Researcher: The target is the aldehyde dehydrogenase PaaZ from Actinomycetes, possibly a single domain of it: MTEKSVREFAELTWDRHPLHLDPAYAAQTRFGGQIAHGALMLSLLLGLVKLDPRYVQCFYGLDDLKFRVPTYFGDIVRASSEVTEVRPRPDGQTAVVTCRGELKNQDDTTVLTGLFSFLVGGESTPASQAN

The starting nanobody, numbered sequentially, is: QVQLVESGGALVQPGGSLRLSCAASGFTSSDYTVRWYRQAPGKEREWVAGINSKTGKTSYEDSVKGRFTISRDDARNTVYLQMNSLKPEDTAVYYCAAIIYDDSEPMGGWRYWGQGTQVTVSS

Modelled complex:
């Protein structure tokens, strides 16, 4: 996680909270320094799990999202996911696939967790077909 | 309260060795992680190495693996970064940080910084 990425995300999203952008402000908080946006970390998880465009039509829903610990400048994260549910839709052509997603940092500490749901289509869509 | 003081930064020649120290005080728990970061002029701060004070587990950024070793002296409550085979690209201000994670708290984390120590690798 870099300061450049955080500043670019703030410009893109207009989330310019001083917790992310102002070192003097952030140093006075319990975090002791600037932290990445939670939404940026969520977006990184989605990018890192590499949604397969052949099957995934869209990101549909998110449940039970928790930001467990902050991410500071210089931190490294990795993503993992596991399919927990597949619900075929009444149209017989699509399904909603739910995954348990996770980011961990270089200390092997969980940064965020959540249940991520995707609309998939064009075939029967068990988790084993996702890349 | 919690204080971290780095020392040991110096000017060294390429191929040389240097040991940095991070003296910690004011902690009420032994369950925290000490990390070293570095920042070269005009570059972003990057993580270098970490050690969990309770488990002793260490971790390293890829470019320093095999050259740098992080260790802890429990009696002195001090963390060391032994830097061997130094290269000009290792030139930076080195910072130690202590991070306390608390999964029972919403967004549970506290970071404390040292003031930094300069390491210069040049002929």
């Amino acid at each position: 996680m870099t300061e450049k990425s955080v500043r670019e995300f703030a410009e893109l999203t207009w989330d310019r909270h001083p917790l992310h952008l102002d070192p003097a402000y952030a140093a006075q908080t319990r975090f002791g320094g600037q932290i990445a946006h939670g939404a940026l970390m969520l977006s990184l998880l989605l990018g890192l799990v590499k949604l397969d465009p052949r099957y995934v039509q869209c990101f549909y829903g998110l449940d039970d999202l928790k930001f467990r610990v902050p991410t500071y400048f210089g931190d490294i994260v990795r993503a993992s996911s596991e399919v927990t549910e597949v619900r075929p839709r009444p149209d017989g052509q699509t399904a909603v696939v739910t995954c348990r997603g996770e980011l961990k940092n270089q200390d092997d500490t969980t940064v965020l967790t959540g249940l991520f749901s995707f609309l998939v289509g064009g075939e029967s869509t068990p988790a084993s077909q996702a890349n | 309260q919690v204080q971290l003081v780095e020392s040991g930064g110096a000017l060294v020649q390429p191929g040389g060795s240097l040991r940095l120290s991070c003296a910690a005080s004011g902690f009420t728990s032994s369950d925290y992680t000490v990390r070293w970061y570095r920042q070269a002029p005009g570059k972003e701060r990057e993580w270098v190495a970490g050690i969990n004070s309770k488990t002793g587990k260490t971790s390293y950024e890829d470019s320093v693996k095999g050259r740098f070793t992080i260790s802890r002296d429990d009696a002195r409550n001090t963390v060391y970064l032994q830097m061997n085979s130094l290269k000009p690209e290792d030139t930076a201000v080195y910072y130690c940080a202590a991070i306390i994670y608390d999964d029972s708290e919403p967004m549970g984390g506290w970071r404390y910084w040292g003031q930094g120590t300069q390491v210069t690798v040049s002929s």

Modeller: Every structure and binding outcome here comes from prediction rather than measurement.

Researcher: Would changing the binder's arginine 35 to leucine make a stronger or a weaker candidate?

Modeller: Weaker, by prediction. In CDR1, Arg35 forms salt bridges with the target's Asp75 and Asp107. With leucine, the binder cannot be placed reliably, probably because these acids lose their positive partner. The starting design remains the reference, the best so far.

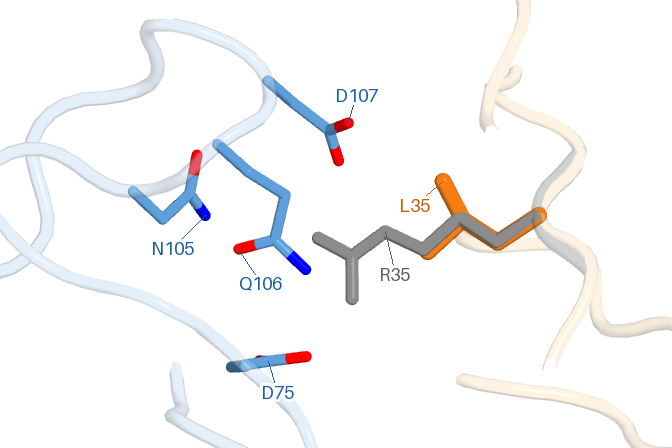
Arginine 35 to leucine, overlaid on the earlier pose, with the old side chain gray, the new one orange, and target residues including Asp75 and Asp107 blue. Dashes in these pictures mark polar contacts in a single prediction; some don't hold up in repeat predictions, and the text doesn't count them.

Researcher: If I introduce arginine 35 to proline, methionine 107 to aspartate and glycine 108 to tyrosine, does binding go down?

Modeller: Yes, predicted binding drops sharply. In CDR3, Met107 rests against the target's Phe31, Phe67, Val69 and Pro70, while the binder's Gly108 bonds backbone to backbone with target Arg68. No dependable pose emerges. Aspartate should suit that hydrophobic patch poorly, but Arg35 is gone too, so the blame cannot be divided.

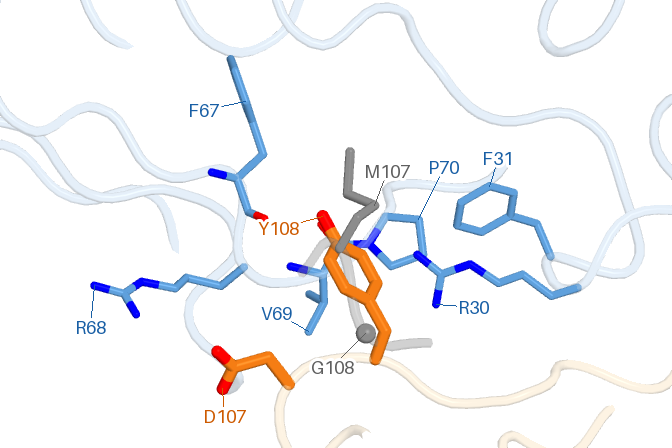
Methionine 107 to aspartate and glycine 108 to tyrosine, overlaid on the earlier pose beside target Phe31, Phe67 and Arg68.

Researcher: Is arginine 35 to lysine, with tyrosine 101 to leucine, a gain or a loss?

Modeller: A predicted wash, so the reference stays. Lys35 keeps the salt bridge to target Asp107 but not Asp75. The binder's Tyr101 touches target Val69 and Thr109 and hydrogen-bonds to Asn105 and Asp107, whereas leucine finds no lasting contact. New contacts elsewhere, including framework Arg45 against target Phe73, may compensate.

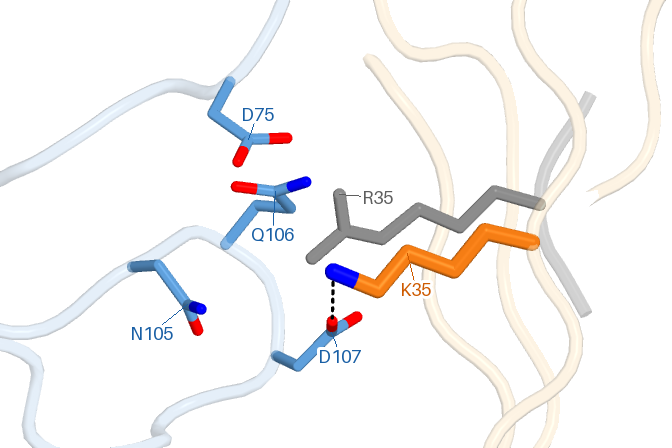
Arginine 35 to lysine near target Asp75 and Asp107.

Researcher: Sort tyrosine 101 to serine plus proline 106 to tryptophan: stronger binder, weaker binder or no change?

Modeller: Weaker, as modelled. The reference has Tyr101's contacts and a hydrogen bond from its Pro106 backbone to target Arg30. The variant's placement is uncertain. Losing the tyrosine ring or proline's restraint on the loop could each matter.

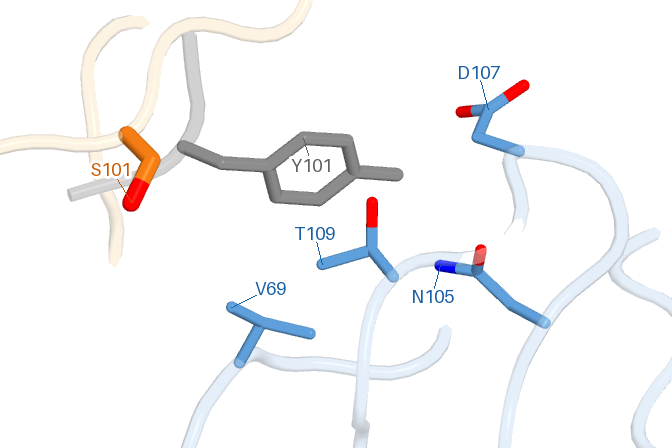
Tyrosine 101 to serine, overlaid on the earlier pose near target Val69, Asn105, Asp107 and Thr109.

Researcher: Claim: glycine 109 to alanine binds better than the reference. Agree or disagree?

Modeller: Agree, it is predicted to bind better and becomes the reference. Gly109 in CDR3 only grazes the target, while alanine's methyl group settles against target Pro70. The pose shifts, bringing CDR2 residues Asn52, Lys57 and Ser59 into new contacts with target Asp107, Asp108 and Gln106, although CDR3 gives up some backbone bonds. The methyl may fill a small gap and steady the loop.

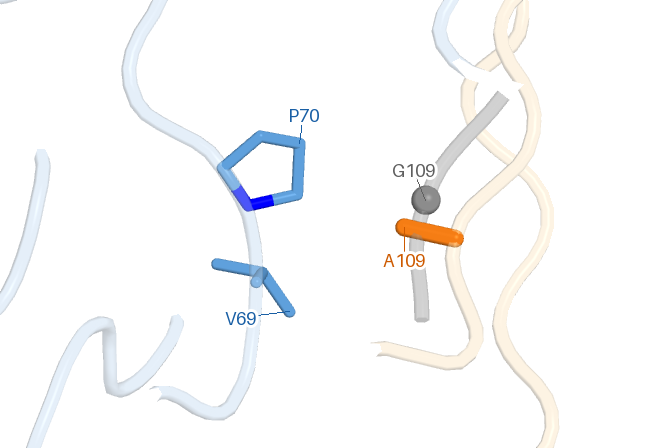
Glycine 109 to alanine beside target Val69 and Pro70.

Researcher: Do threonine 33 to serine, glycine 50 to asparagine and tryptophan 110 to glutamate make a better binder?

Modeller: No, a worse one in the prediction. The binder's Thr33 leans on target Asp107 and its Gly50 hardly reaches it; both replacements hydrogen-bond to that acid. Glu110 touches target Arg30, as tryptophan does. However, binder Ser59 loses its own bond to target Asp107, so the new bonds may partly just replace an existing one.

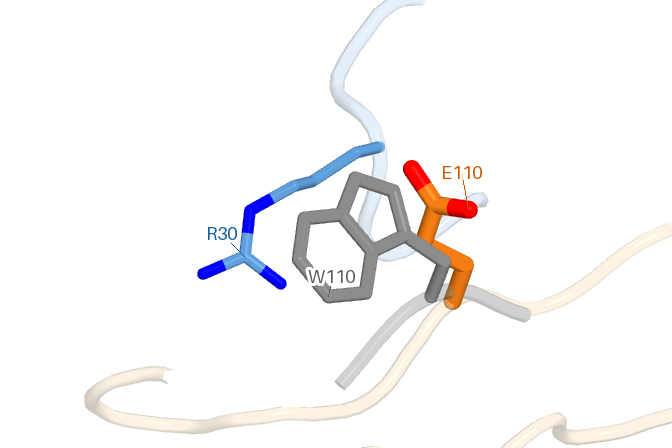
Tryptophan 110 to glutamate beside target Arg30.

Researcher: Would threonine 33 to serine, asparagine 52 to aspartate and serine 59 to proline give a stronger or a weaker candidate?

Modeller: Much weaker, by prediction, with no trustworthy pose. All three original residues contact target Asp107, and binder Ser59 also bonds to the backbone of target Gln106. Proline removes that hydroxyl, and aspartate brings negative charge toward an acidic loop. Either could plausibly hurt.

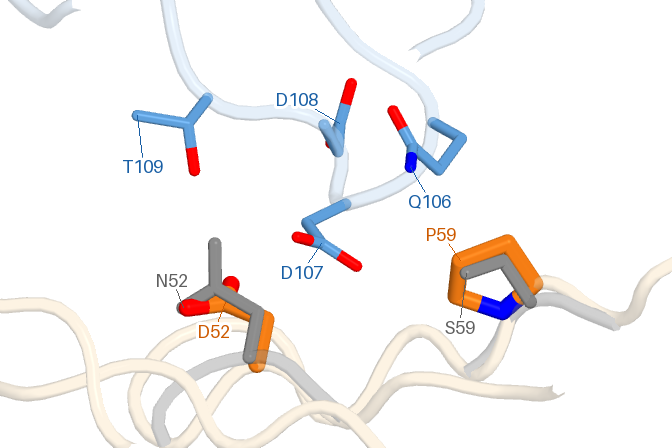
Serine 59 to proline and asparagine 52 to aspartate, overlaid on the earlier pose near target Gln106, Asp107 and Asp108.

Researcher: If I introduce tryptophan 110 to arginine, does binding go down?

Modeller: Yes, computed binding drops. Trp110 lies against target Arg30. Arginine keeps that contact, reaches target Phe31 and Gly32, and bonds to the backbone of Thr29. Meanwhile the binder's Met107 and Arg111 lose backbone bonds to target Arg30. With gains as well as losses, the contacts don't clearly explain the drop.

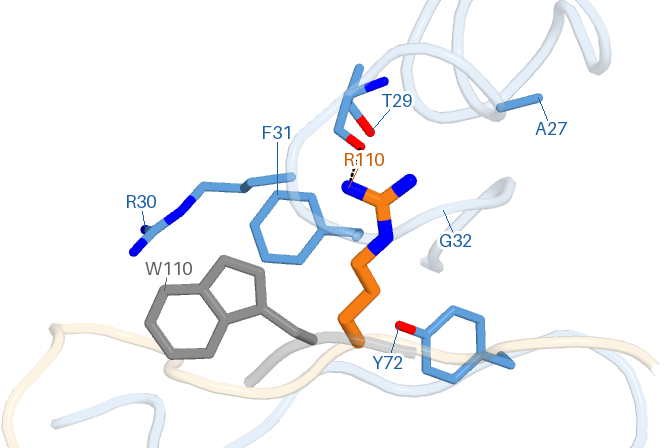
Tryptophan 110 to arginine near target Thr29, Arg30, Phe31 and Gly32.

Researcher: Is tryptophan 110 to glutamate, on its own, a gain or a loss?

Modeller: A predicted loss. Glutamate only brushes target Arg30, despite their opposite charges, and the binder's Asn52 and Ser59 lose bonds to the target backbone. Charge matching apparently does not replace the broad tryptophan ring here.

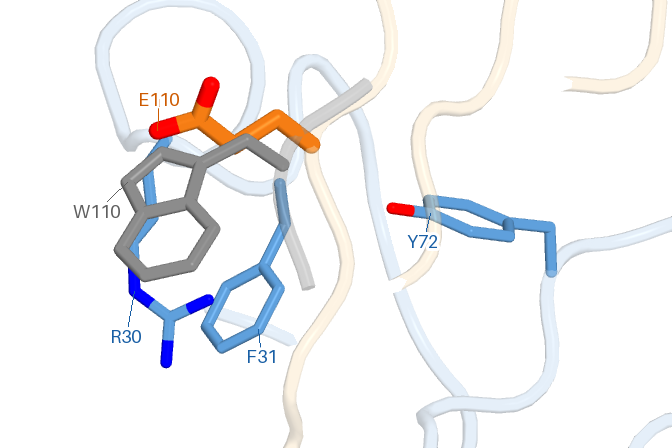
Tryptophan 110 to glutamate near target Arg30, Phe31 and Tyr72.

Researcher: Sort asparagine 52 to arginine, tryptophan 110 to arginine and arginine 111 to isoleucine, taken together: stronger, weaker or no change?

Modeller: Stronger, as modelled, and all three enter the reference. Arg111 bonds to the backbone of target Arg30 and Gly32 and touches Tyr72. Isoleucine nestles against target Gly32 and Tyr72, its backbone bonding to Phe31 and Tyr72. The binder's Arg110 again reaches target Thr29, Phe31 and Gly32, while its Arg52 loses asparagine's bond and scarcely makes contact. Since Arg110 alone is unfavorable, its companions seem to matter, though this round cannot separate them.

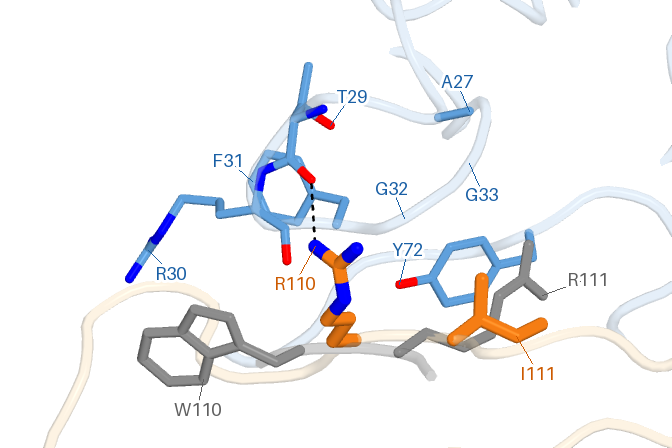
Arginine 111 to isoleucine and tryptophan 110 to arginine near target Thr29, Phe31, Gly32 and Tyr72.

Researcher: Claim: methionine 107 to phenylalanine with isoleucine 111 to arginine beats the reference. Agree or disagree?

Modeller: Disagree; expected binding is far worse. The binder's Met107 occupies the hydrophobic patch and its Ile111 lies against target Tyr72, but the variant has no reliable pose. A rigid ring may crowd the patch, and restoring Arg111 recreates the adjacent arginines that fare poorly in round eight.

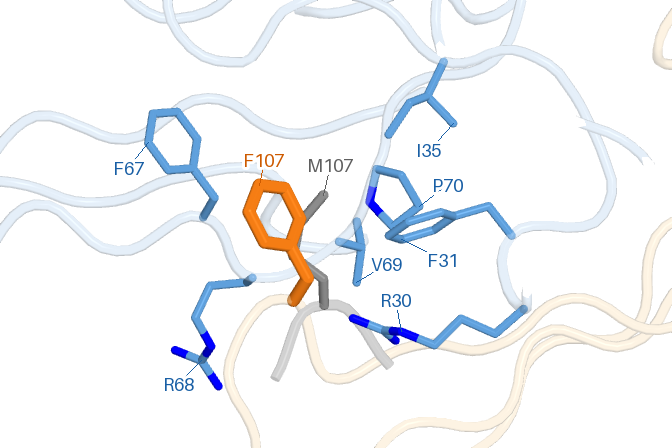
Methionine 107 to phenylalanine among target Phe31, Phe67, Val69 and Pro70.

Researcher: Do threonine 33 to alanine and methionine 107 to valine make a better binder?

Modeller: Yes, by prediction, and both join the reference. Ala33 still touches target Asp107, and binder Val107 keeps methionine's hydrophobic partners. Elsewhere, the binder's Arg52 gains a bond to the backbone of target Asp107, and its Tyr101 one to target Asn105. Smaller side chains may let their neighbours seat better, but neither substitution is tested alone.

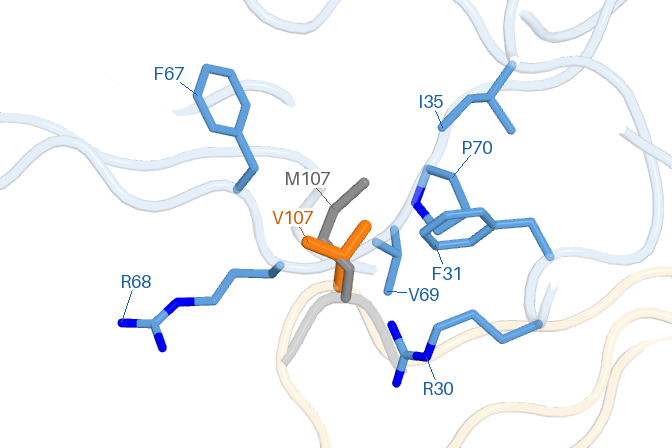
Methionine 107 to valine among target Phe31, Phe67, Val69 and Pro70.

Researcher: Would arginine 35 to lysine, tyrosine 101 to glycine and glutamate 105 to aspartate be stronger or weaker?

Modeller: Far weaker, as computed. Lys35 again misses target Asp75, glycine retains none of tyrosine's steady contacts, and CDR2 loses hydrogen bonds. The binder's Asp105 preserves glutamate's salt bridge to target Arg30. Since lysine is tolerated alongside Leu101 in round three, glycine is a reasonable suspect, although the surrounding design differs.

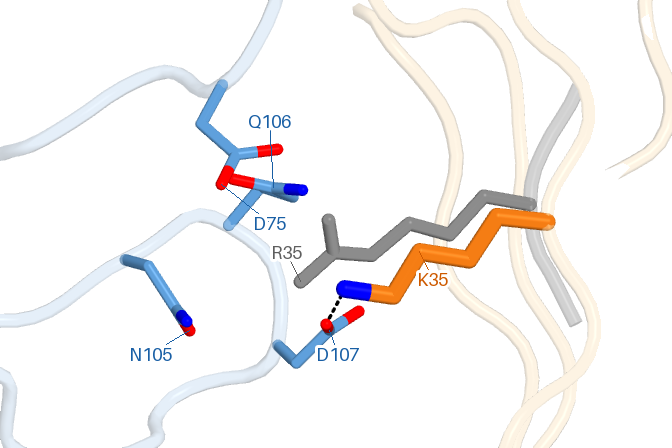
Arginine 35 to lysine beside target Asp75 and Asp107.

Researcher: If I introduce arginine 52 to lysine, arginine 110 to glycine and isoleucine 111 to valine, does binding go down?

Modeller: Yes, predicted binding falls steeply. Lys52 keeps the bond to target Thr109 but not to the Asp107 backbone. Glycine gives up arginine's packing against target Phe31 and Gly32. Valine still touches target Tyr72 but loses the backbone bond to it, and binder Ile99 loses contact with that residue. Trimming all three may loosen the fit.

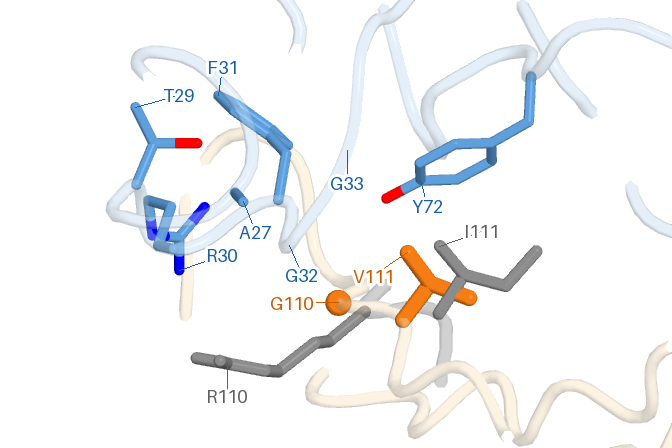
Isoleucine 111 to valine and arginine 110 to glycine near target Phe31, Gly32 and Tyr72.

Researcher: Are arginine 52 to glutamate, glycine 108 to tryptophan and arginine 110 to lysine a gain or a loss?

Modeller: A modelled loss. Glutamate forfeits arginine's bonds to target Asp107 and Thr109, perhaps repelled by that acidic loop. Tryptophan trades glycine's backbone bond to target Arg68 for contact with Arg30 and Phe31. Lysine largely preserves the packing at position 110, making it a less obvious culprit.

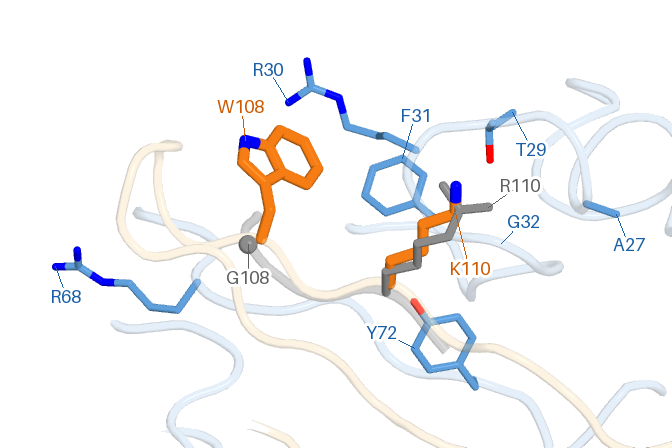
Arginine 110 to lysine and glycine 108 to tryptophan near target Arg30, Phe31, Gly32 and Arg68.

Researcher: Sort alanine 109 to aspartate: stronger, weaker or no change?

Modeller: Much weaker, by prediction. Aspartate still meets target Val69 and Pro70, but alanine's backbone bond to target Tyr72 disappears, as do backbone bonds from the binder's Pro106 and Gly108. A larger, charged group against this nonpolar surface probably unsettles the loop.

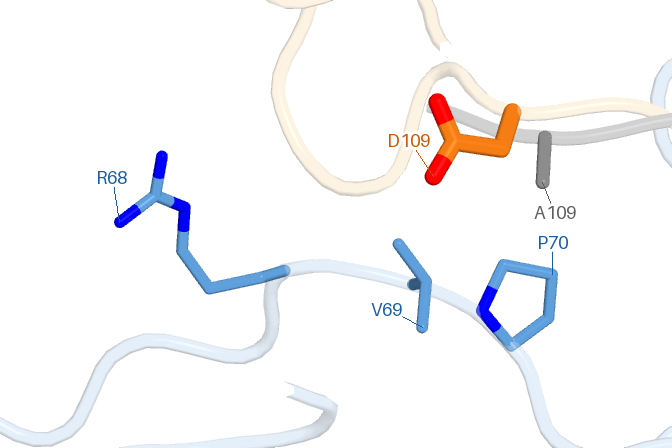
Alanine 109 to aspartate beside target Arg68, Val69 and Pro70.

Researcher: Claim: glutamate 105 to tryptophan with alanine 109 to valine improves on the reference. Agree or disagree?

Modeller: Disagree; it is predicted to bind far worse. Tryptophan loses the salt bridge to target Arg30 and finds no stable partner. Valine keeps contact with target Val69 and Pro70 but, like aspartate, loses the bond to Tyr72. That suggests limited room at position 109, though the missing salt bridge could also be responsible.

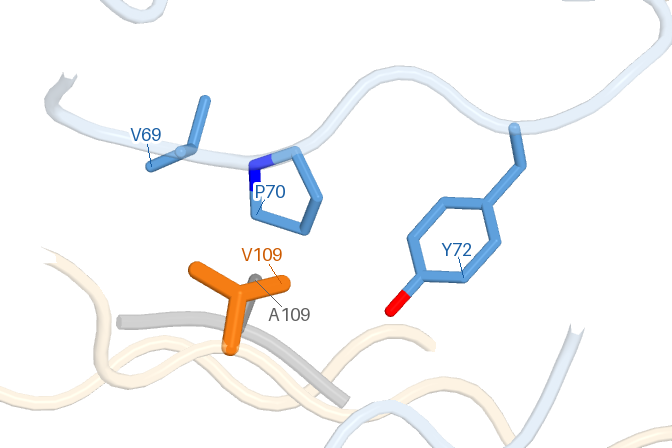
Alanine 109 to valine beside target Val69, Pro70 and Tyr72.

Researcher: Does isoleucine 111 to tyrosine make a better binder?

Modeller: No, a much worse one, as modelled. Tyrosine touches target Tyr72 and adds a hydrogen bond to Asp75, but isoleucine's backbone bonds to target Phe31 and Tyr72 vanish. Binder Ile99 also loses contact with target Tyr72. The ring may displace the backbone, costing more than its new bond returns.

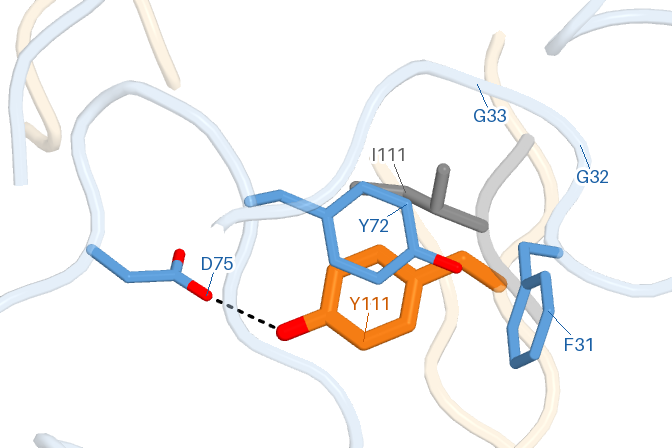
Isoleucine 111 to tyrosine near target Phe31, Tyr72 and Asp75.

Researcher: Which design comes out best overall?

Modeller: The reference from round twelve, predicted to bind far better than the start. It carries Ala33, Arg52, Val107, Ala109, Arg110 and Ile111: QVQLVESGGALVQPGGSLRLSCAASGFTSSDYAVRWYRQAPGKEREWVAGIRSKTGKTSYEDSVKGRFTISRDDARNTVYLQMNSLKPEDTAVYYCAAIIYDDSEPVGARIYWGQGTQVTVSS

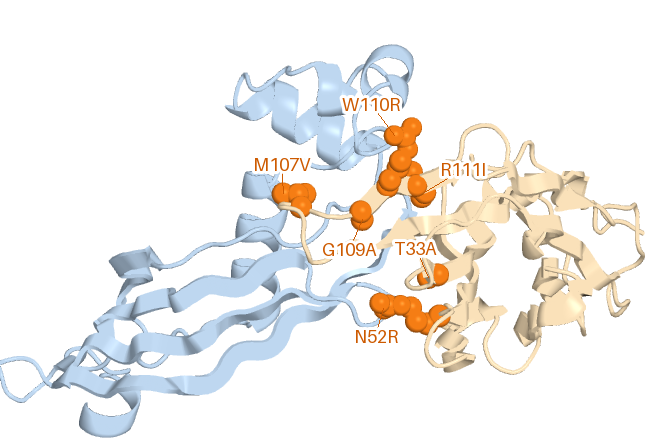
The final complex, with the target pale blue, the binder pale orange, and side chains that differ from the start as orange spheres.

Researcher: What does this target want from a binder?

Modeller: The predictions favor a closely fitting CDR3 with compact nonpolar side chains: valine at 107 against target Phe31, Phe67, Val69 and Pro70, alanine at 109 against target Pro70, and isoleucine at 111 against target Tyr72. Only the alanine's benefit is isolated. They also favor keeping the loop's backbone bonds, including that from Gly108, and an acid at 105 facing target Arg30. Arginine at 110 is favored only in combination.

Around the target's Asp75 and Asp107, they favor positive charge and hydrogen-bond donors, supplied by the binder's Arg35, Arg52, Ser59 and Tyr101. Framework residues Tyr37, Glu44 and Trp47 also carry the interface, though alternatives are untested.

The predictions argue against nonpolar residues at 35, and against acids at 52, 107, 109 or 110. Large rings at 107, 108 or 111 and glycine at 101 or 110 also fare poorly. Many of these warnings rest on combined substitutions, so the firmest are those tested alone: Leu35, Asp109, Glu110 and Tyr111 in the binder.